# Reading the interface of a minibinder for a DUF473 protein

The surface this binder covers combines a helix, neighboring strands and loops, with nonpolar side chains lying beside charged ones. It belongs to the target, a DUF473 domain-containing protein from Methanotorris.

Target sequence: MRIIALAGISPHALSELIKNHIKTLNLKSADNLLALKSVDVGDFVFITSVVKDDIIPGTEGIIGRIRKISIIHQKTPPEVSEERECVVGKVQIEMIGFGTCVDIAEMEVLSPLILDVVMKSIY

Starting minibinder, 89 residues: SRRRRRLQRRIRRLLAGGSVPEFVEGMREVLEEAGTAEAFMSLFSEEDAKKLKRRSAALAAFIVEAEETNPELAKALLKKFNPKGEDED

The predicted pose of the binder on its target:
């Protein structure tokens, strides 16, 4: 299946997703925010602790389904950052199962990371 | 030691493939034979640690089990294998 990836997600966050079967992630990286802008509620995503540049065929991850998305623009206090805007993507994910990357479908600058993934098991 | 080498071979086999439940069960058995969280962690080479990171779902699932059965191991796993990552709750 062709699927958008969320990369570099901490192992602790992955463990909470497995334990509770649902979790809201707080994403701040440009790559993951771009991925959130490219998906909708009901879509599947591939979630891994491996960072984008290190993903290769054989990389394992969690297959989740998106339940909620919000992108929040927050301004830092003026004293800390002049015109900086803090962007946080909140995504609620339901755990579906485990998958393995079998190919990199798309890896481009300013584009979401798209993988070909095979589902290995439902947890 | 012969036991240590046998356990290291089992770890490498588990890292090479298999389902997440098989990984968790196999690592539980290795932990039981190693006896302590410290002994278990000492079985992983740098190459083993790299392979474990690519098995991110299996690692995360094993952390879930360790949090319930061996909290000291869960802390050791997170300390060693929880690099900088997103999710800042």
């Amino acid at each position: 299946m062709r699927i958008i990836a969320l990369a570099g997600i901490s192992p602790h966050a992955l463990s909470e997703l497995i334990k509770n079967h649902i979790k809201t992630l707080n994403l701040k990286s440009a790559d993951n925010l771009l991925a959130l802008k490219s998906v909708d509620v009901g879509d599947f995503v591939f979630i891994t602790s491996v960072v984008k540049d290190d993903i290769i065929p054989g990389t394992e991850g969690i297959i989740g389904r998106i339940r909620k998305i919000s992108i929040i623009h927050q301004k830092t206090p003026p004293e800390v950052s002049e015109e900086r805007e803090c962007v946080v993507g909140k995504v609620q994910i339901e755990m579906i199962g485990f998958g393995t990357c079998v190919d990199i479908a798309e890896m481009e600058v300013l584009s979401p990371l798209i993988l070909d993934v095979v589902m290995k098991s439902i947890y | 030691s012969r036991r240590r080498r046998r356990l290291q071979r089992r770890i490498r086999r588990l890292l090479a493939g298999g389902s997440v439940p098989e990984f968790v069960e196999g690592m539980r058995e290795v932990l039981e034979e190693a006896g302590t969280a410290e002994a278990f962690m000492s079985l992983f080479s740098e190459e083993d640690a790299k392979k474990l990171k690519r098995r991110s779902a299996a690692l995360a699932a094993f952390i879930v089990e360790a949090e319930e059965t061996n909290p000291e191991l869960a802390k050791a796993l997170l300390k060693k294998f929880n690099p900088k990552g997103e999710d800042e709750d």

All structures and binding changes here are computed from modelled interfaces, not measured. Each step mutates the best design so far, called the reference. Residues belong to the binder unless marked as the target's.

## 1. Ala58→Val

Does Ala58→Val cost us anything in binding to the target?

Prediction: Yes, modelled binding weakens, so alanine stays. In helix 5, the Ala58 backbone hydrogen-bonds to target Glu60. Valine only grazes that residue, although Leu59 gains contact with target Pro11. A branched side chain may fit poorly here.

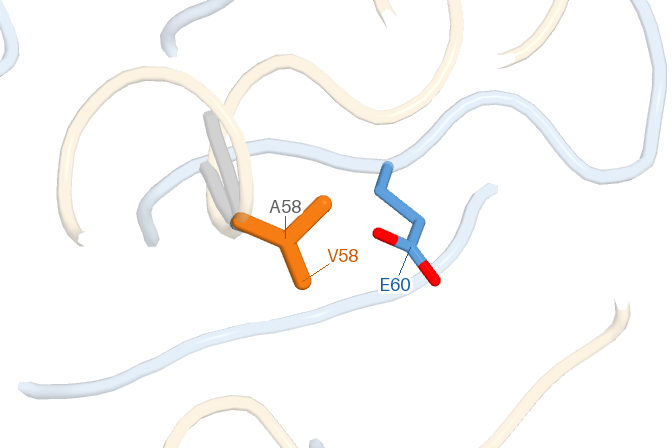
Ala58→Val beside target Glu60, with the old side chain gray, the new one orange and the target blue. Each close-up shows one of several predicted models, with close polar atoms joined by dashes; some don't hold up in repeat predictions, and the text doesn't count them.

## 2. Asp89→Glu

Does Asp89→Glu strengthen, weaken or preserve binding?

Prediction: It preserves it, by this estimate, and the reference stands. The terminal aspartate skims target Lys23, Thr24 and Asn26. Glutamate hydrogen-bonds to target His12 and Asn26, while Asp87 gains bonds to target Lys28 and Ser29. Repulsion from nearby target Glu16 may offset these gains.

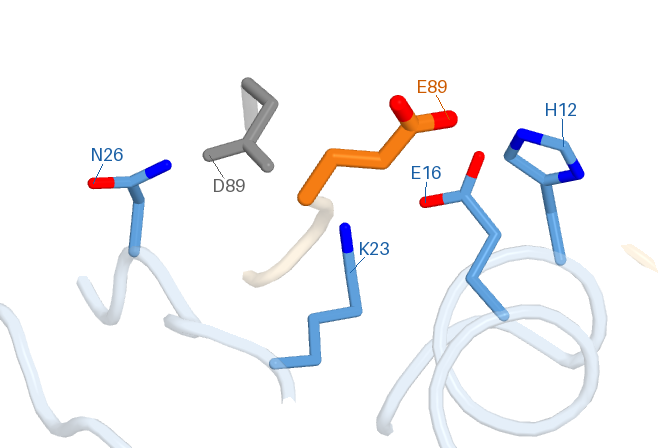
Asp89→Glu with target His12, Glu16, Lys23 and Asn26, the old binder overlaid on the new pose.

## 3. Pro21→Phe, Thr36→Ser and Asn70→Ser

Would a variant with Pro21→Phe, Thr36→Ser and Asn70→Ser outcompete the reference?

Prediction: Yes, plausibly it would, and all three mutations carry forward. Pro21 in helix 2 has no lasting target contact, whereas phenylalanine rests against target Tyr123. Loop positions 36 and 70 make no stable contact before or after. The aromatic pairing is a likely contributor, but it is not tested alone.

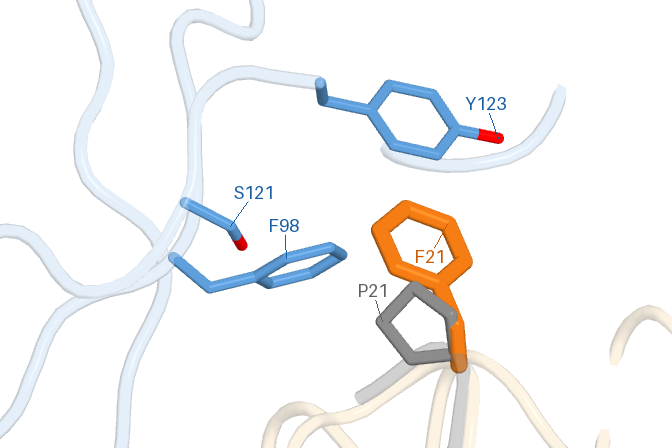
Pro21→Phe with target Phe98, Ser121 and Tyr123.

## 4. Leu59→Tyr

Does Leu59→Tyr cost any binding?

Prediction: Yes, computed binding falls sharply, and leucine stays. Leu59 in helix 5 lies against target Pro11, a good nonpolar match. The tyrosine variant cannot be placed reliably on the target, perhaps because its rigid ring needs more room.

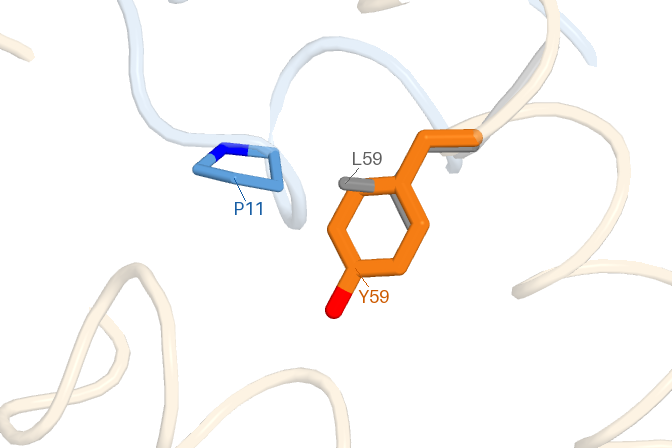
Leu59→Tyr beside target Pro11.

## 5. Ala58→Ile

What is the best estimate for Ala58→Ile: stronger, weaker or unchanged binding?

Prediction: Much weaker, by this estimate, so the mutation is dropped. The backbone hydrogen bond to target Glu60 gives way to a glancing contact. Isoleucine, like valine, branches close to the backbone, and its greater size and penalty suggest crowding.

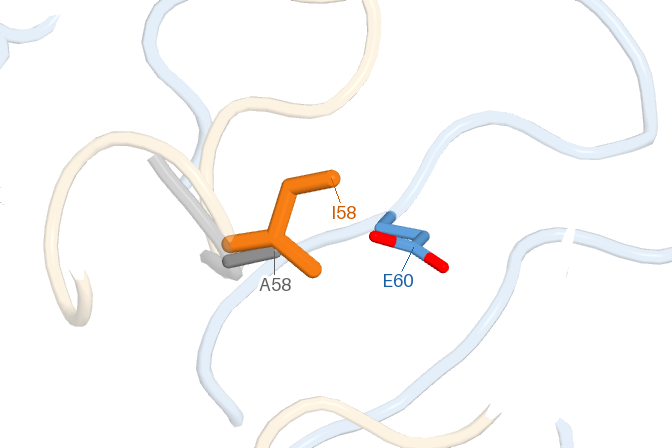
Ala58→Ile beside target Glu60.

## 6. Pro83→Val

Would the Pro83→Val variant outcompete the reference?

Prediction: No, it is expected to lose badly, and proline stays. Neither residue at this loop position holds a steady target contact, and the variant even gains a salt bridge from Glu67 to target Lys19. The contacts do not explain the loss; proline may help shape the loop.

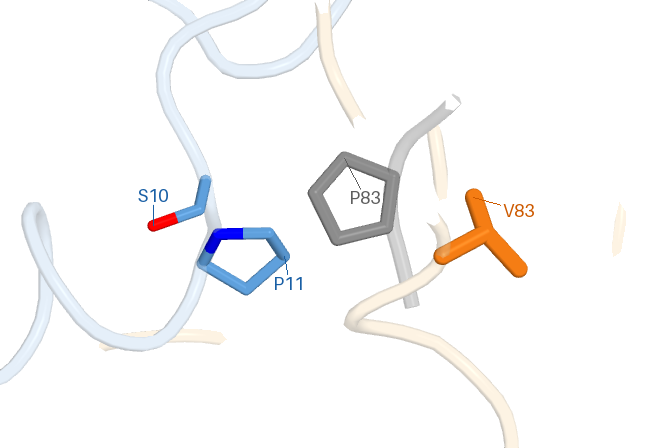
Pro83→Val with target Ser10 and Pro11.

## 7. Ala57→Glu

Is there a binding cost to Ala57→Glu?

Prediction: Yes, a large predicted cost, so the reference is unchanged. Ala57, early in helix 5, nestles against target Gly61 and Phe98. With glutamate, no dependable bound arrangement emerges. This snug, largely nonpolar site probably cannot accommodate a longer, charged side chain.

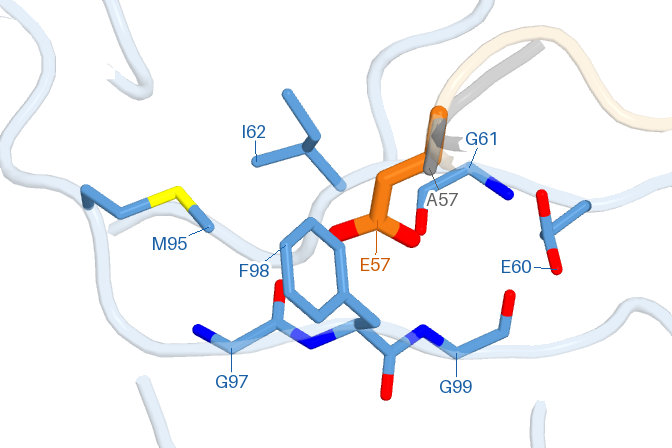
Ala57→Glu overlaid on the earlier design's pose, with target residues including Glu60, Gly61, Ile62 and Phe98.

## 8. Lys53→Leu

Is Lys53→Leu likely to strengthen, weaken or preserve binding?

Prediction: It strengthens it, by this estimate, and joins the reference. Lys53 in helix 4 only brushes target Ser49 and Val50; leucine does likewise and also skims target Pro11. These faint contacts do not explain the gain. The bond from Ala58 to target Glu60 disappears, suggesting that its loss alone does not account for steps 1 and 5.

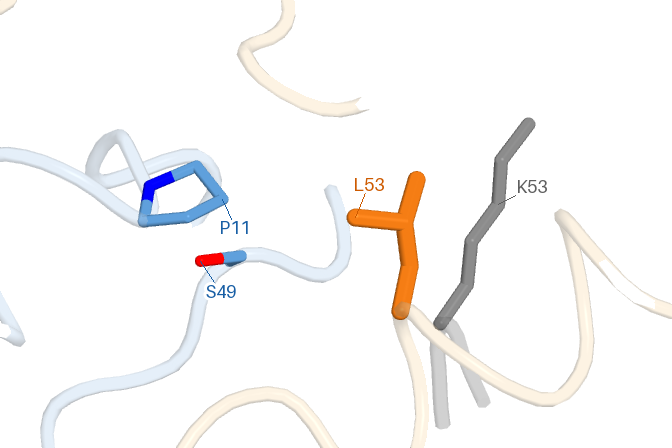
Lys53→Leu with target Pro11 and Ser49.

## 9. Arg55→His

Would the Arg55→His variant beat the reference to the target?

Prediction: No, plausibly it would lose by a wide margin, so arginine stays. From the loop between helices 4 and 5, Arg55 lies along target Glu60 and forms a salt bridge with it, despite the like charge of nearby target Lys120. Histidine, shorter and mostly neutral, offers only a hydrogen bond to that glutamate. Reach and positive charge probably both matter.

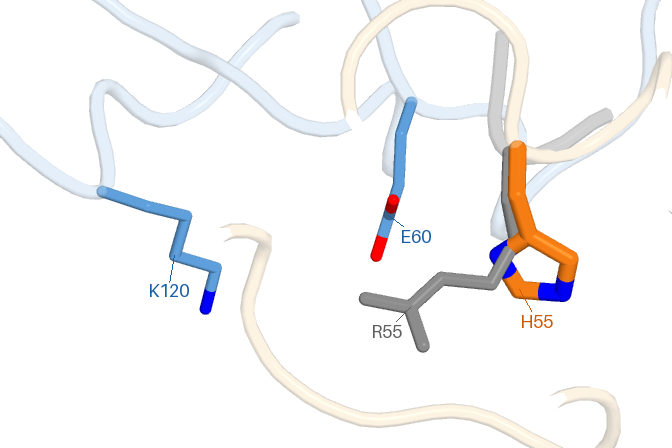
Arg55→His with target Glu60 and Lys120.

## 10. Val20→Trp, Phe21→Ile and Arg54→Ser

Do Val20→Trp, Phe21→Ile and Arg54→Ser together cost any binding?

Prediction: Yes, modelled binding drops, and none is kept. Trp20 retains valine's contact with target Phe98, reaches target Tyr123 and hydrogen-bonds to target Ser121. However, Ile21 gives up phenylalanine's contact with target Tyr123 and its backbone bond to target Ile122. Ser54 keeps the backbone bond to target Glu60 but loses arginine's packing against target Val50 and Ile56. The losses seem to outweigh the gains, though no single mutation can be blamed.

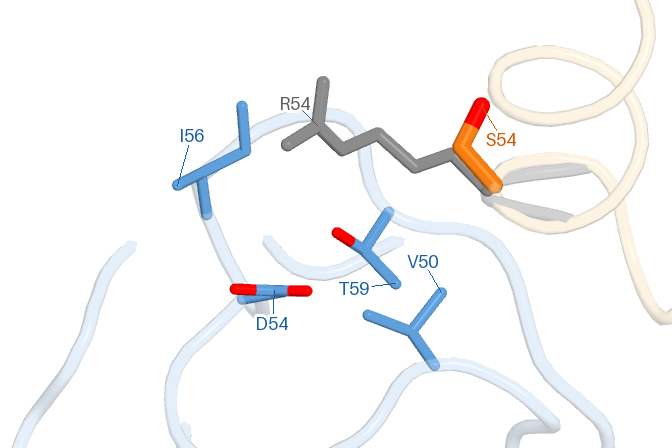
Arg54→Ser with target Val50, Asp54, Ile56 and Thr59.

## 11. Ala57→Pro

Should we expect Ala57→Pro to strengthen, weaken or preserve binding?

Prediction: It strengthens it, by this estimate, and is carried forward. Proline keeps alanine's contacts with target Gly61 and Phe98 and adds target Glu60 and Ile62, although Ser56 loses its hydrogen bond to target Thr48. The compact, uncharged ring probably fills the site better, and proline is often well tolerated in a helix's first turn.

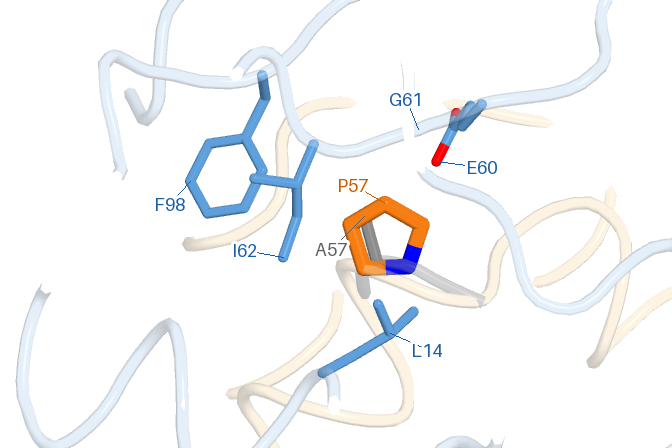
Ala57→Pro with target Leu14, Glu60, Gly61, Ile62 and Phe98.

## 12. Glu86→Ser

Would the Glu86→Ser variant outcompete the reference?

Prediction: Plausibly not; they look evenly matched, and glutamate stays. This tail position trades contact with target Ser29 for target Ser10, while Asp87 gains a backbone hydrogen bond to target Gly8. The tail may have several comparable resting places.

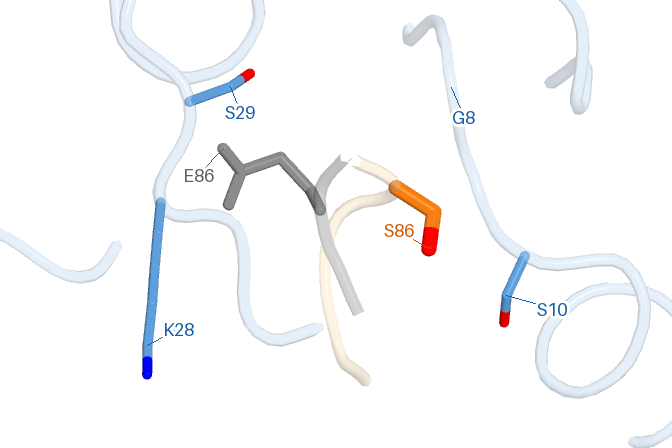
Glu86→Ser with target Gly8, Ser10, Lys28 and Ser29.

## 13. Glu88→Gln

Does Glu88→Gln sacrifice any binding?

Prediction: No, computed binding holds, and the reference stands. Glu88 in the tail lightly touches target Ser10 and Asn26. Neutral glutamine gains a backbone hydrogen bond to target Ser10, while Glu86 leaves target Ser29, apparently an even exchange.

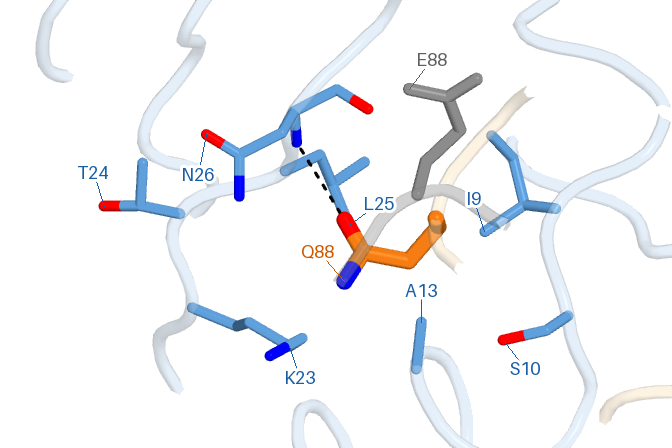
Glu88→Gln with target residues including Ser10 and Asn26.

## 14. Val20→Arg

Does Val20→Arg make binding stronger, weaker or much the same?

Prediction: Much the same, by this estimate, so valine remains. Both residues lean on target Phe98 from helix 2. Arginine's hydrocarbon stem may stand in for valine while its charge stays exposed to water.

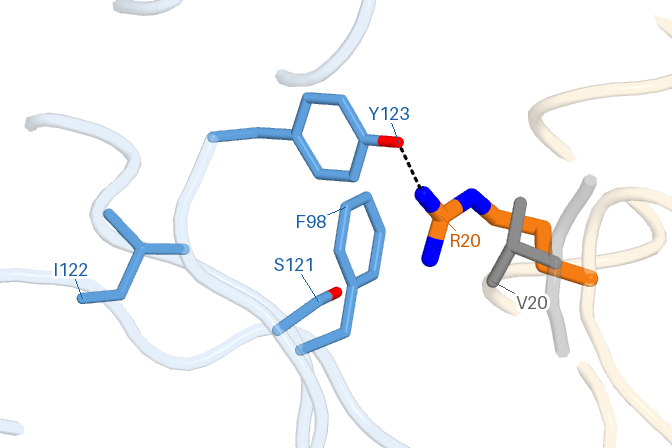
Val20→Arg with target Phe98, Ser121, Ile122 and Tyr123.

## 15. Arg54→Tyr, Val64→Ala and Phe81→Leu

Would a variant with Arg54→Tyr, Val64→Ala and Phe81→Leu outcompete the reference?

Prediction: Plausibly not; they look level, and none is adopted. Tyr54 retains contact with target Ile56 and the backbone bond to target Glu60, adds target Val50 and Thr59, and hydrogen-bonds to the backbone of target Asp54. Val64 covers target Ser15, Ile18 and Lys19, whereas alanine scarcely reaches the serine. Position 81 grazes target Pro11 either way. Elsewhere, Leu78 meets target Pro11 and Glu86 leaves target Ser29. Gains at 54 may cancel losses at 64, but neither is isolated.

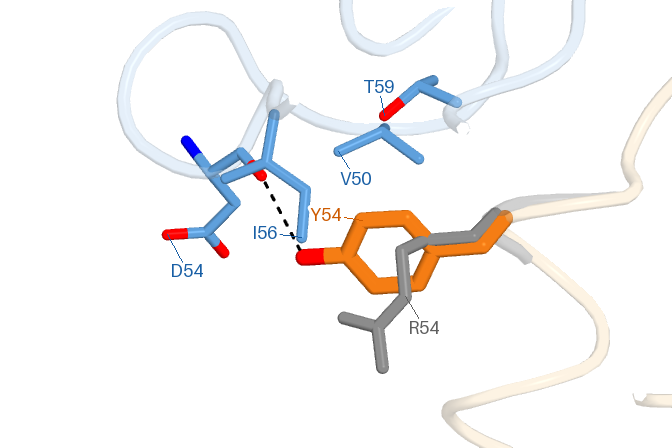
Arg54→Tyr with target Val50, Asp54, Ile56 and Thr59.

## 16. Ala60→Ile

Does Ala60→Ile cost us anything in binding?

Prediction: Yes, predicted binding falls steeply, so alanine stays. Ala60 in helix 5 sits against Leu14 and Ser15 of the target helix. The isoleucine variant finds no convincing placement, suggesting that extra bulk pushes the helices apart.

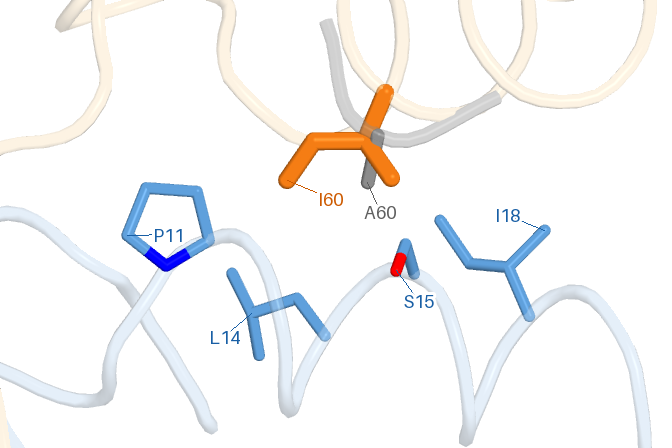
Ala60→Ile with target Pro11, Leu14, Ser15 and Ile18.

## 17. Glu86→Ile

Does Glu86→Ile strengthen, weaken or preserve binding?

Prediction: It preserves it, by this estimate, and is not adopted. Like serine, isoleucine shifts from target Ser29 to target Ser10, and Asp87 gains a backbone bond to target Gly8. Pro83 loses a contact it makes in the reference with target Pro11. Acidic, polar and nonpolar residues fare alike at 86, so its chemistry seems to matter little.

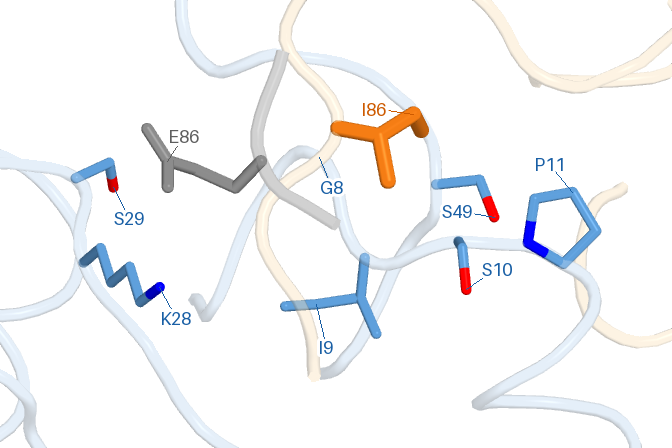
Glu86→Ile with target residues including Gly8, Ser10, Pro11 and Ser29.

## What this target wants from a binder

The best design carries Pro21→Phe, Thr36→Ser, Lys53→Leu, Ala57→Pro and Asn70→Ser. It is predicted to bind far better than the start, with a confidently modelled interface.

Final sequence: SRRRRRLQRRIRRLLAGGSVFEFVEGMREVLEEAGSAEAFMSLFSEEDAKKLLRRSPALAAFIVEAEETSPELAKALLKKFNPKGEDED

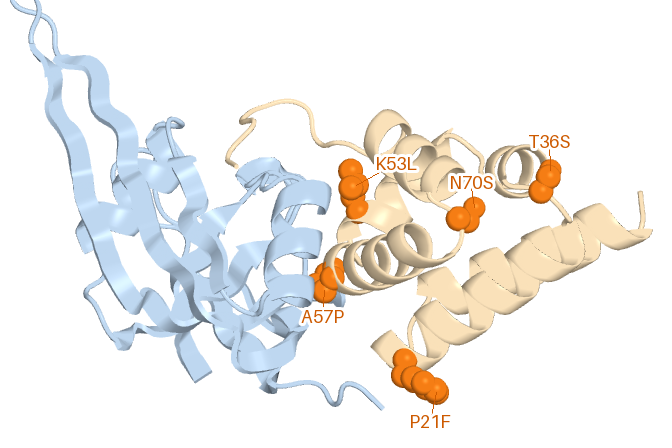
The final complex, with the target pale blue, the binder pale orange and side chains that differ from the start as orange spheres.

The predictions favor an interface built around binder helix 5 and the residues just before it: positively charged Arg55 against target Glu60, compact Pro57 against target Gly61, Ile62 and Phe98, Leu59 on target Pro11, and small alanines at 58 and 60. They also favor Leu53 and Pro83, for reasons the contacts leave unclear. An aromatic residue at 21 facing target Tyr123 and a large side chain at 54 over target Ile56 look useful, though that evidence comes from combined mutations.

The predictions argue against branched bulk at 58 or 60, tyrosine at 59, glutamate at 57 and giving up the salt bridge at 55. Position 20 accepts valine or arginine, and the mutations tried at tail positions 86, 88 and 89 rearrange contacts without improving predicted binding.